User: How does a small helical binder grip a site that mixes aromatic rings with charged and polar loops, burying greasy surface while satisfying the groups that lose their water?

The target is a CENP-V/GFA domain-containing protein: MLNLSCLCGQIRITLQKRPDFIHECNCTLCSKTGARWGYFHPSEVSVEGRASGYCRADKGEPNANVQFCSNCGSTTHFVLTDKAVSRFGNSVMGVNMWLAEPQDLAGIELRYPDGRAWSGEGDFAYVREARIIGCEAAAG

The starting minibinder is: QRDAEYRVNPAHARQSAILRAAYEEARRALREAGGDEDSPAYREARRKLYRAMNKMIGYILSLDSESLN

The predicted pose of the binder on its target:
Amino acid sequence: MLNLSCLCGQIRITLQKRPDFIHECNCTLCSKTGARWGYFHPSEVSVEGRASGYCRADKGEPNANVQFCSNCGSTTHFVLTDKAVSRFGNSVMGVNMWLAEPQDLAGIELRYPDGRAWSGEGDFAYVREARIIGCEAAAG
Amino acid sequence: QRDAEYRVNPAHARQSAILRAAYEEARRALREAGGDEDSPAYREARRKLYRAMNKMIGYILSLDSESLN
């Protein structure tokens, strides 16, 4: 069980378990929100408080609805848009793991995928070597 | 069929269905592996789940970042 909150505390997130890895992805969405994502099935995540949402205006039919605190500006999570749910089900969401206390993330693999270049098939390429949070020697 | 994402593309519909099916099967397999999280069967099922999740979410987000650019 892991507890996260936005900077001002109005939005609180509870995770049933730690993620297997965290993505610091270079895609436009991830880079401009400044988030690093843990991914979960929505049934594993509880959100208290009301977040505001944003879908990319420069896309015809965006797949992610990025949630943030309108009081402090923290990016908290993303959920799938209705269109994405029609394709994928309500199957996955992202949580901004910057909102966790650093000690709560110790031992989790931090990966740096090249999401901007990913073709939609196969595994991600990575822009740098993965690291273990809280252990710099293991990142090499 | 590299049309802009704002129009439904048959190739995107097919790939989405493949990725969703793989993810849902991996979730089912993890539930069937049971509650012993230290078992080899559970660890393998979890690894497969996270691989499928990684591919699906990467595809979802790449559609947002790739199209129209």

Expert: It must match both shape and chemistry. All structures and binding outcomes here are predictions from modeled interfaces, not measurements. Changes are made in the binder and carry forward only when a mutant beats the running best.

User: What about methionine in place of Asn54 and glutamine in place of Leu63?

Expert: Asn54, in helix 3, hydrogen-bonds to target His23 and contacts Phe21 and Phe124; Leu63, in the tail loop, only grazes the target. Predicted binding is about unchanged, so the start stays. Methionine meets all three rings, perhaps trading a hydrogen bond for packing.

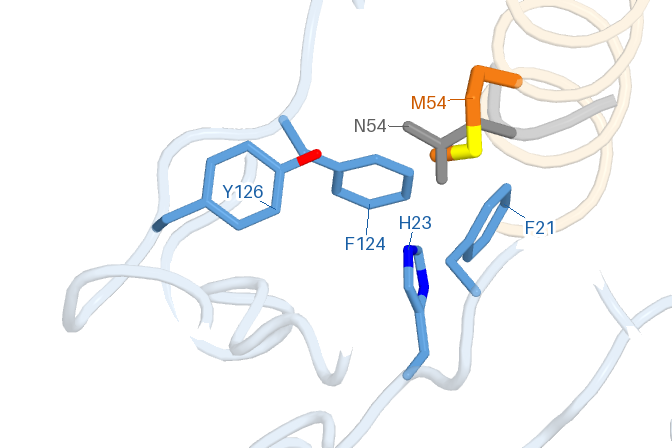
Methionine (orange) in place of Asn54 (gray), with target Phe21, His23 and Phe124 (blue). These views use one predicted model apiece and draw its polar contacts as dashes; the text goes by what most predictions agree on, which may be fewer bonds.

User: Asparagine in place of Lys55, with tryptophan in place of Ser67?

Expert: Lys55 forms a salt bridge with target Asp123; Ser67 has no steady partner. This mutant is a poorer predicted binder. Its placement is uncertain, though losing the charge pair may matter.

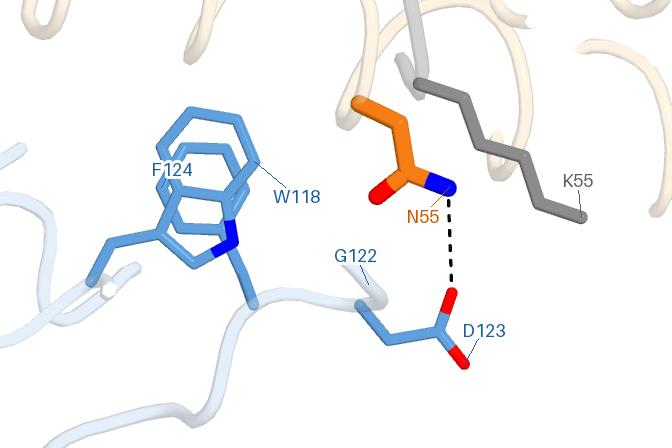
Asparagine in place of Lys55, near target Asp123.

User: Leucine in place of Ile60 and histidine in place of Asp64?

Expert: Ile60 rests against target Asn63, Leu80 and Phe88, while Asp64 hydrogen-bonds to target Asn63 and Ala64. The calculation strongly disfavors the pair. No reliable pose emerges; both packing and polar bonds may suffer.

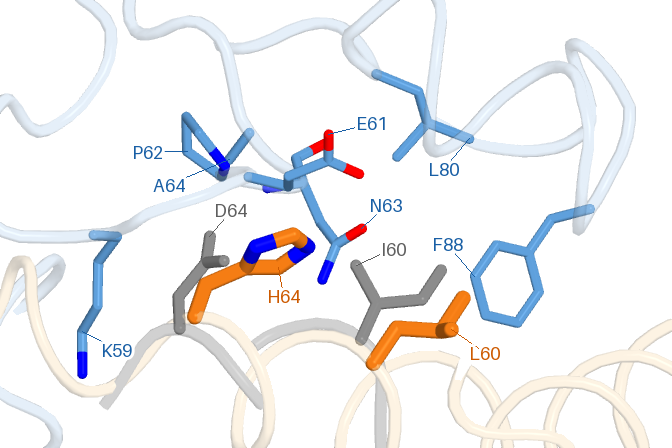
Leucine in place of Ile60 and histidine in place of Asp64, overlaid on the earlier pose by target Asn63 and Phe88.

User: Arginine in place of Tyr6, plus glutamate in place of Met53?

Expert: Tyr6, in helix 1, brushes target Glu61; Met53 lies against target Tyr39 and Val92. These changes are predicted to weaken binding. The pose is unresolved, but burying a charge there would plausibly be costly.

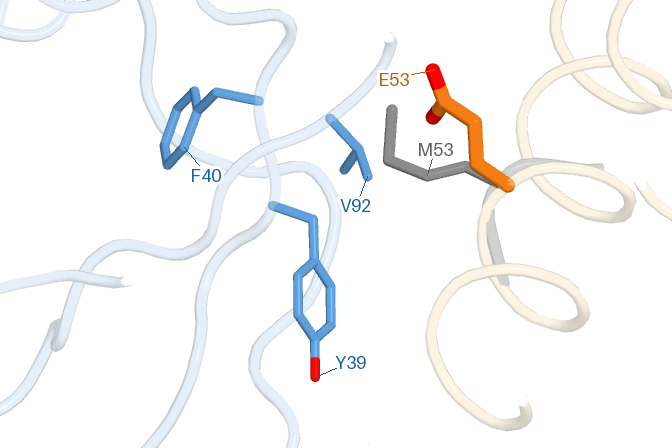
Glutamate in place of Met53, near target Tyr39 and Val92.

User: Histidine in place of Tyr6 and tryptophan in place of Asn54?

Expert: Tyr6 is peripheral, whereas Asn54 bonds to target His23. The calculation finds little difference, and neither is kept. Tryptophan covers the same three rings as methionine did, suggesting room for bulk.

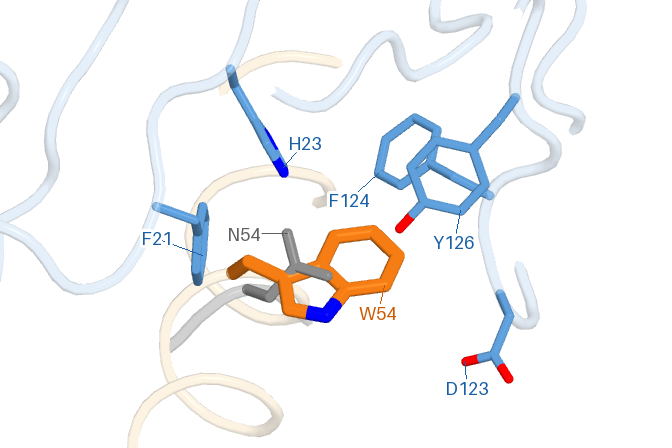
Tryptophan in place of Asn54, among target Phe21, His23 and Phe124.

User: Leucine in place of Met53, with phenylalanine in place of Leu63?

Expert: Met53 contacts target Tyr39 and Val92, and Leu63 skims target Asn63. This is a better predicted binder and becomes the running best. Leu53 meets target Phe21 and Tyr39, while Phe63 lies on target Glu61 and Asn63. Either could improve the fit.

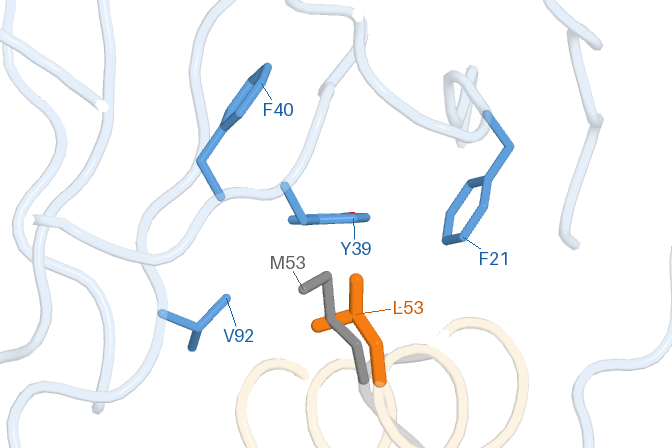
Leucine in place of Met53, beside target Phe21 and Tyr39.

User: Tyrosine in place of His12 and tryptophan in place of Tyr59?

Expert: His12, in helix 2, lacks a steady partner; Tyr59 leans on target Phe88. The pair is predicted to destabilize the complex. Both new residues hydrogen-bond to target Asn63, but the binder shifts and loses packing elsewhere, which may outweigh those bonds.

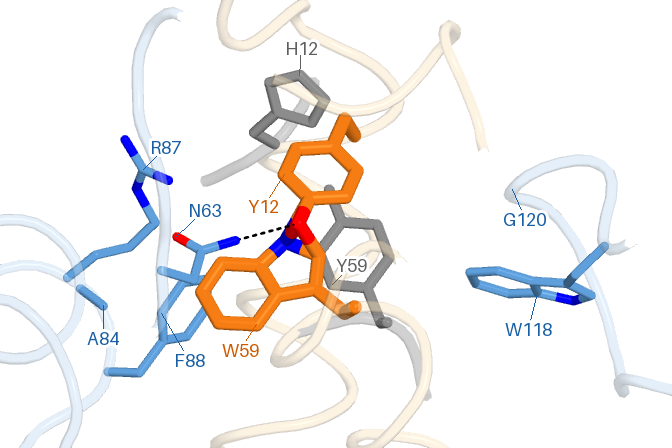
Tyrosine in place of His12 and tryptophan in place of Tyr59, near target Asn63 and Phe88.

User: Glycine in place of Lys55, phenylalanine in place of Tyr59 and leucine in place of Asp64?

Expert: Lys55 now only grazes target Asp123, Tyr59 contacts target Phe88, and Asp64 bonds to the target backbone. The calculation disfavors this mutant. In a different pose, Leu64 reaches target Phe78 and Leu80, while the other two lose contact. Lost hydrogen bonds or a glycine-loosened helix could be responsible.

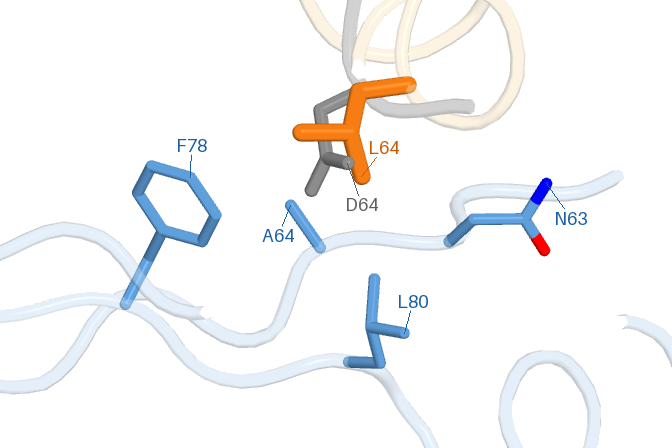
Leucine in place of Asp64, near target Phe78 and Leu80, with the old binder overlaid on the new pose.

User: Asparagine in place of Tyr23, isoleucine in place of Asn54 and leucine in place of Phe63?

Expert: The old residues touch target Ser91, His23 and Asn63, respectively. The trio is predicted to weaken binding greatly, and gives no dependable pose. Position 54 tolerates other hydrophobic residues and Leu63 is in the start, so suspicion falls partly on losing Tyr23.

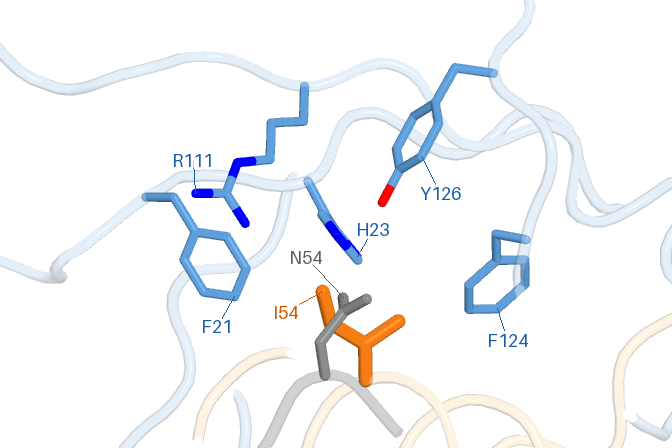
Isoleucine in place of Asn54, near target His23 and Phe124.

User: Histidine in place of Arg46 and arginine in place of Tyr50?

Expert: In helix 3, Arg46 pairs with target Asp20, and Tyr50 contacts target Phe21 and Arg111. The calculation favors this mutant, the new running best. His46 hydrogen-bonds to target Asp20, Arg50 lies along that aspartate and Phe21, and Asn54 gains a bond to target Tyr126. These gains may offset Arg50 approaching the positive target Arg111.

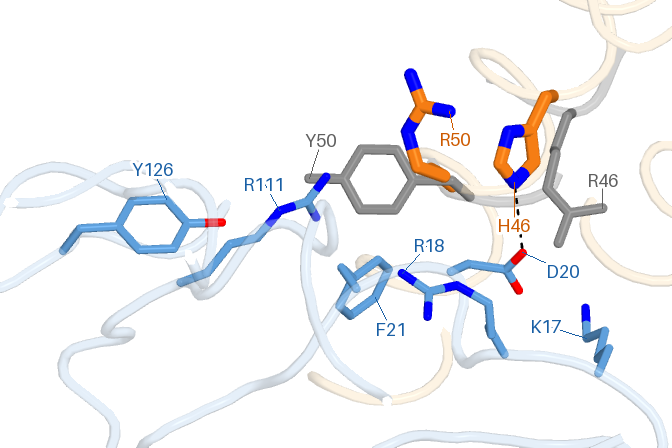
Histidine in place of Arg46 and arginine in place of Tyr50, by target Asp20, Phe21 and Arg111.

User: Valine in place of Ile57, with tryptophan in place of Tyr59?

Expert: Ile57 touches target Tyr39 and Val92; Tyr59 touches target Phe88. The changes are predicted to strengthen binding, and both carry forward. The pose shifts, with Val57 still on target Tyr39 and Trp59 only brushing target Trp118. Trp59 also appears in a disfavored mutant, so the smaller valine or the altered surroundings may matter.

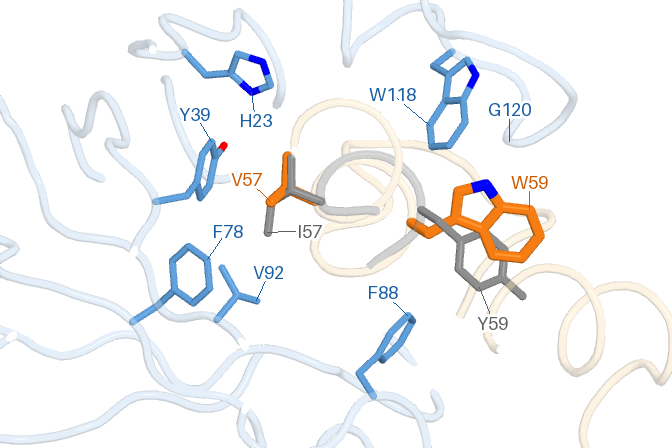
Valine in place of Ile57 and tryptophan in place of Tyr59, near target Tyr39 and Trp118.

User: Arginine in place of Ala4, isoleucine in place of Leu19 and phenylalanine in place of Leu49?

Expert: Only Leu49 reaches the target, lightly, at Asp20. This mutant is predicted to stabilize the complex and becomes the running best. Phe49 rests on that aspartate, and Asp64 gains a salt bridge to target Arg56. Either may help; Arg4 and Ile19 make no steady contact, but could act indirectly.

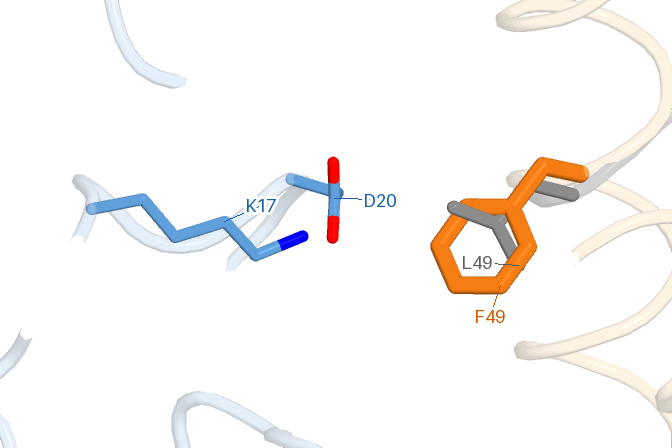
Phenylalanine in place of Leu49, beside target Asp20.

User: Arginine in place of Glu5, methionine in place of Ser16 and leucine in place of Gly58?

Expert: Glu5 has no steady partner, Ser16 touches target Phe88, and Gly58 skims target Trp118 and Phe124. The result is a far poorer predicted binder. The pose shifts, and Leu58 enters the pocket lined by those last two rings. Binder Phe63 fills it in the running best, so the two may compete.

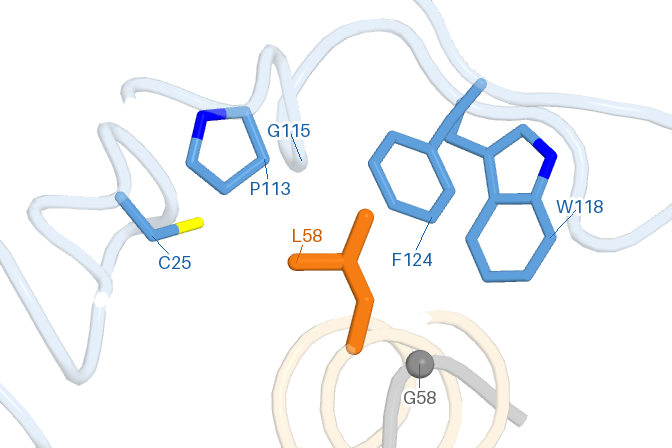
Leucine in place of Gly58, by target Cys25, Trp118 and Phe124.

User: Tyrosine in place of Ile60 and tryptophan in place of Ser62?

Expert: Ile60 sits against target Asn63 and Phe88; Ser62 hydrogen-bonds to target Lys59. This pair is heavily disfavored by the calculation. Tyr60 meets target Leu80 and Trp62 target Trp118, but the binder shifts and Leu61 leaves target Tyr39. The rings may be too bulky for the earlier arrangement.

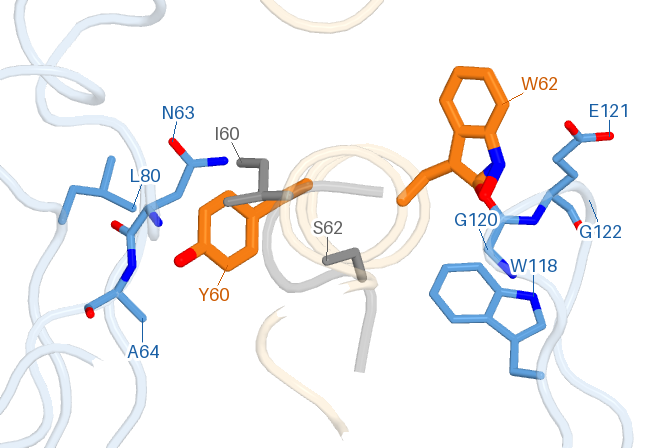
Tyrosine in place of Ile60 and tryptophan in place of Ser62, near target Leu80 and Trp118.

User: Alanine in place of Tyr23, plus methionine in place of Glu24?

Expert: In helix 2, Tyr23 covers target Ser91 and bonds to its backbone; Glu24 hardly reaches target Phe88. The changes are predicted to destabilize the complex severely. No trustworthy pose results, but losing tyrosine's ring and hydroxyl seems the likelier cause.

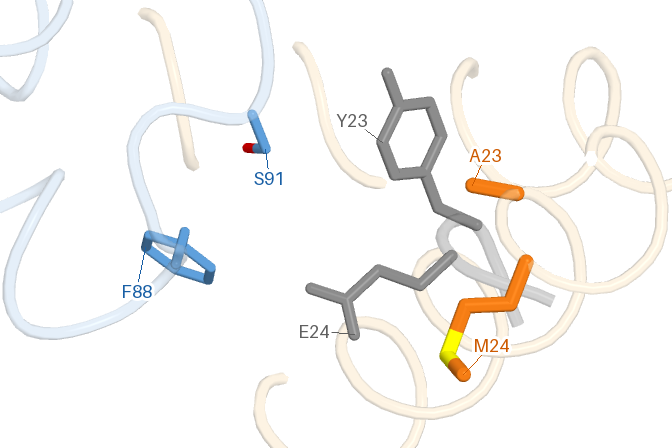
Alanine in place of Tyr23 and methionine in place of Glu24, overlaid on the earlier pose by target Phe88 and Ser91.

User: Phenylalanine in place of His46 and glutamate in place of Asn69?

Expert: His46 hydrogen-bonds to target Asp20, and the backbone of Asn69 to target Asn63 and Arg87. This mutant is a much poorer predicted binder. Phe46 touches the aspartate without bonding and Glu69 comes free, so lost hydrogen bonds at either site may explain it.

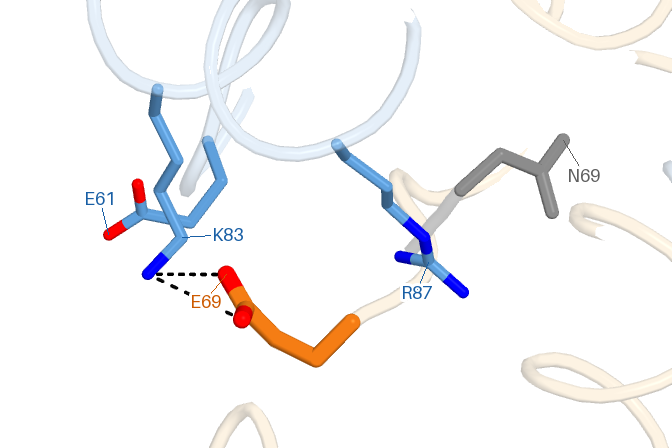
Glutamate in place of Asn69, near target Arg87, with the old binder overlaid on the new pose.

User: Leucine in place of Phe49 and proline in place of Phe63?

Expert: Phe49 rests on target Asp20; Phe63 nestles among target Cys25, Pro113, Gly115, Trp118 and Phe124. The pair is predicted to weaken binding sharply. Leu49 makes little contact, and Pro63 keeps only a backbone bond to target Lys59. Removing the ring from the pocket probably contributes.

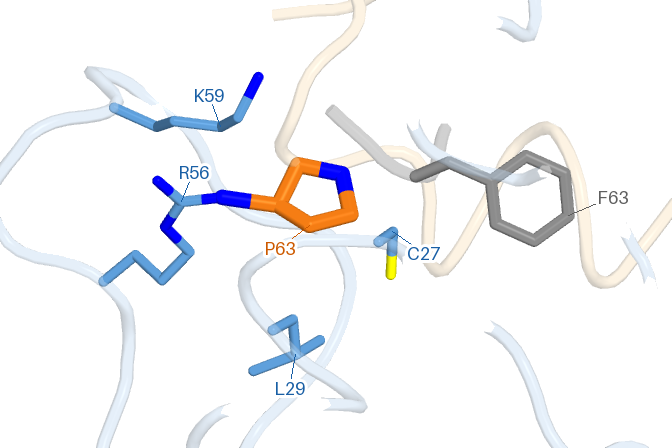
Proline in place of Phe63, near target Arg56 and Lys59, with the old binder overlaid on the new pose.

User: Which design is best overall?

Expert: The one combining Arg4, Ile19, His46, Phe49, Arg50, Leu53, Val57, Trp59 and Phe63. It is a far better predicted binder than the start, with a confidently modeled interface.

Its sequence is: QRDREYRVNPAHARQSAIIRAAYEEARRALREAGGDEDSPAYREAHRKFRRALNKMVGWILSFDSESLN

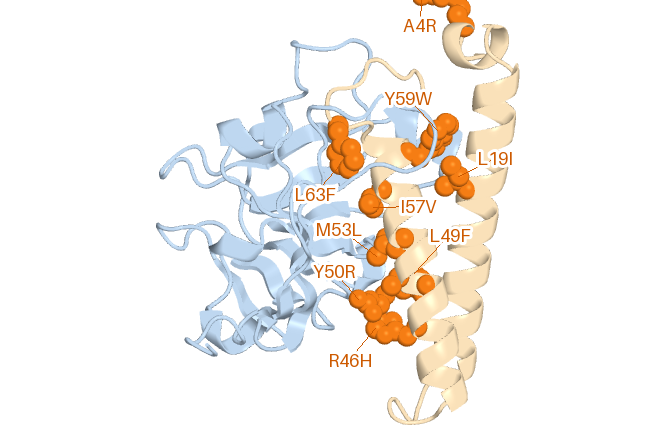
The final complex, with the target pale blue, the binder pale orange and changed side chains as orange spheres.

User: What does this target want from a binder?

Expert: The predictions favor aliphatic side chains at binder positions 53, 57 and 60, against target Phe21, Tyr39 and Phe88, and an aromatic ring at 63, by target Trp118 and Phe124. Around that core they favor hydrogen-bonding residues, namely Tyr23, His46 and Asp64, with Phe49 and Arg50 against target Asp20. Position 54 appears more tolerant.

They disfavor mutants with a negative charge at 53, added bulk at 58, 60 or 62, proline at 63, or loss of Tyr23 or Asp64. Since every mutant combines changes, each single-position preference remains an inference.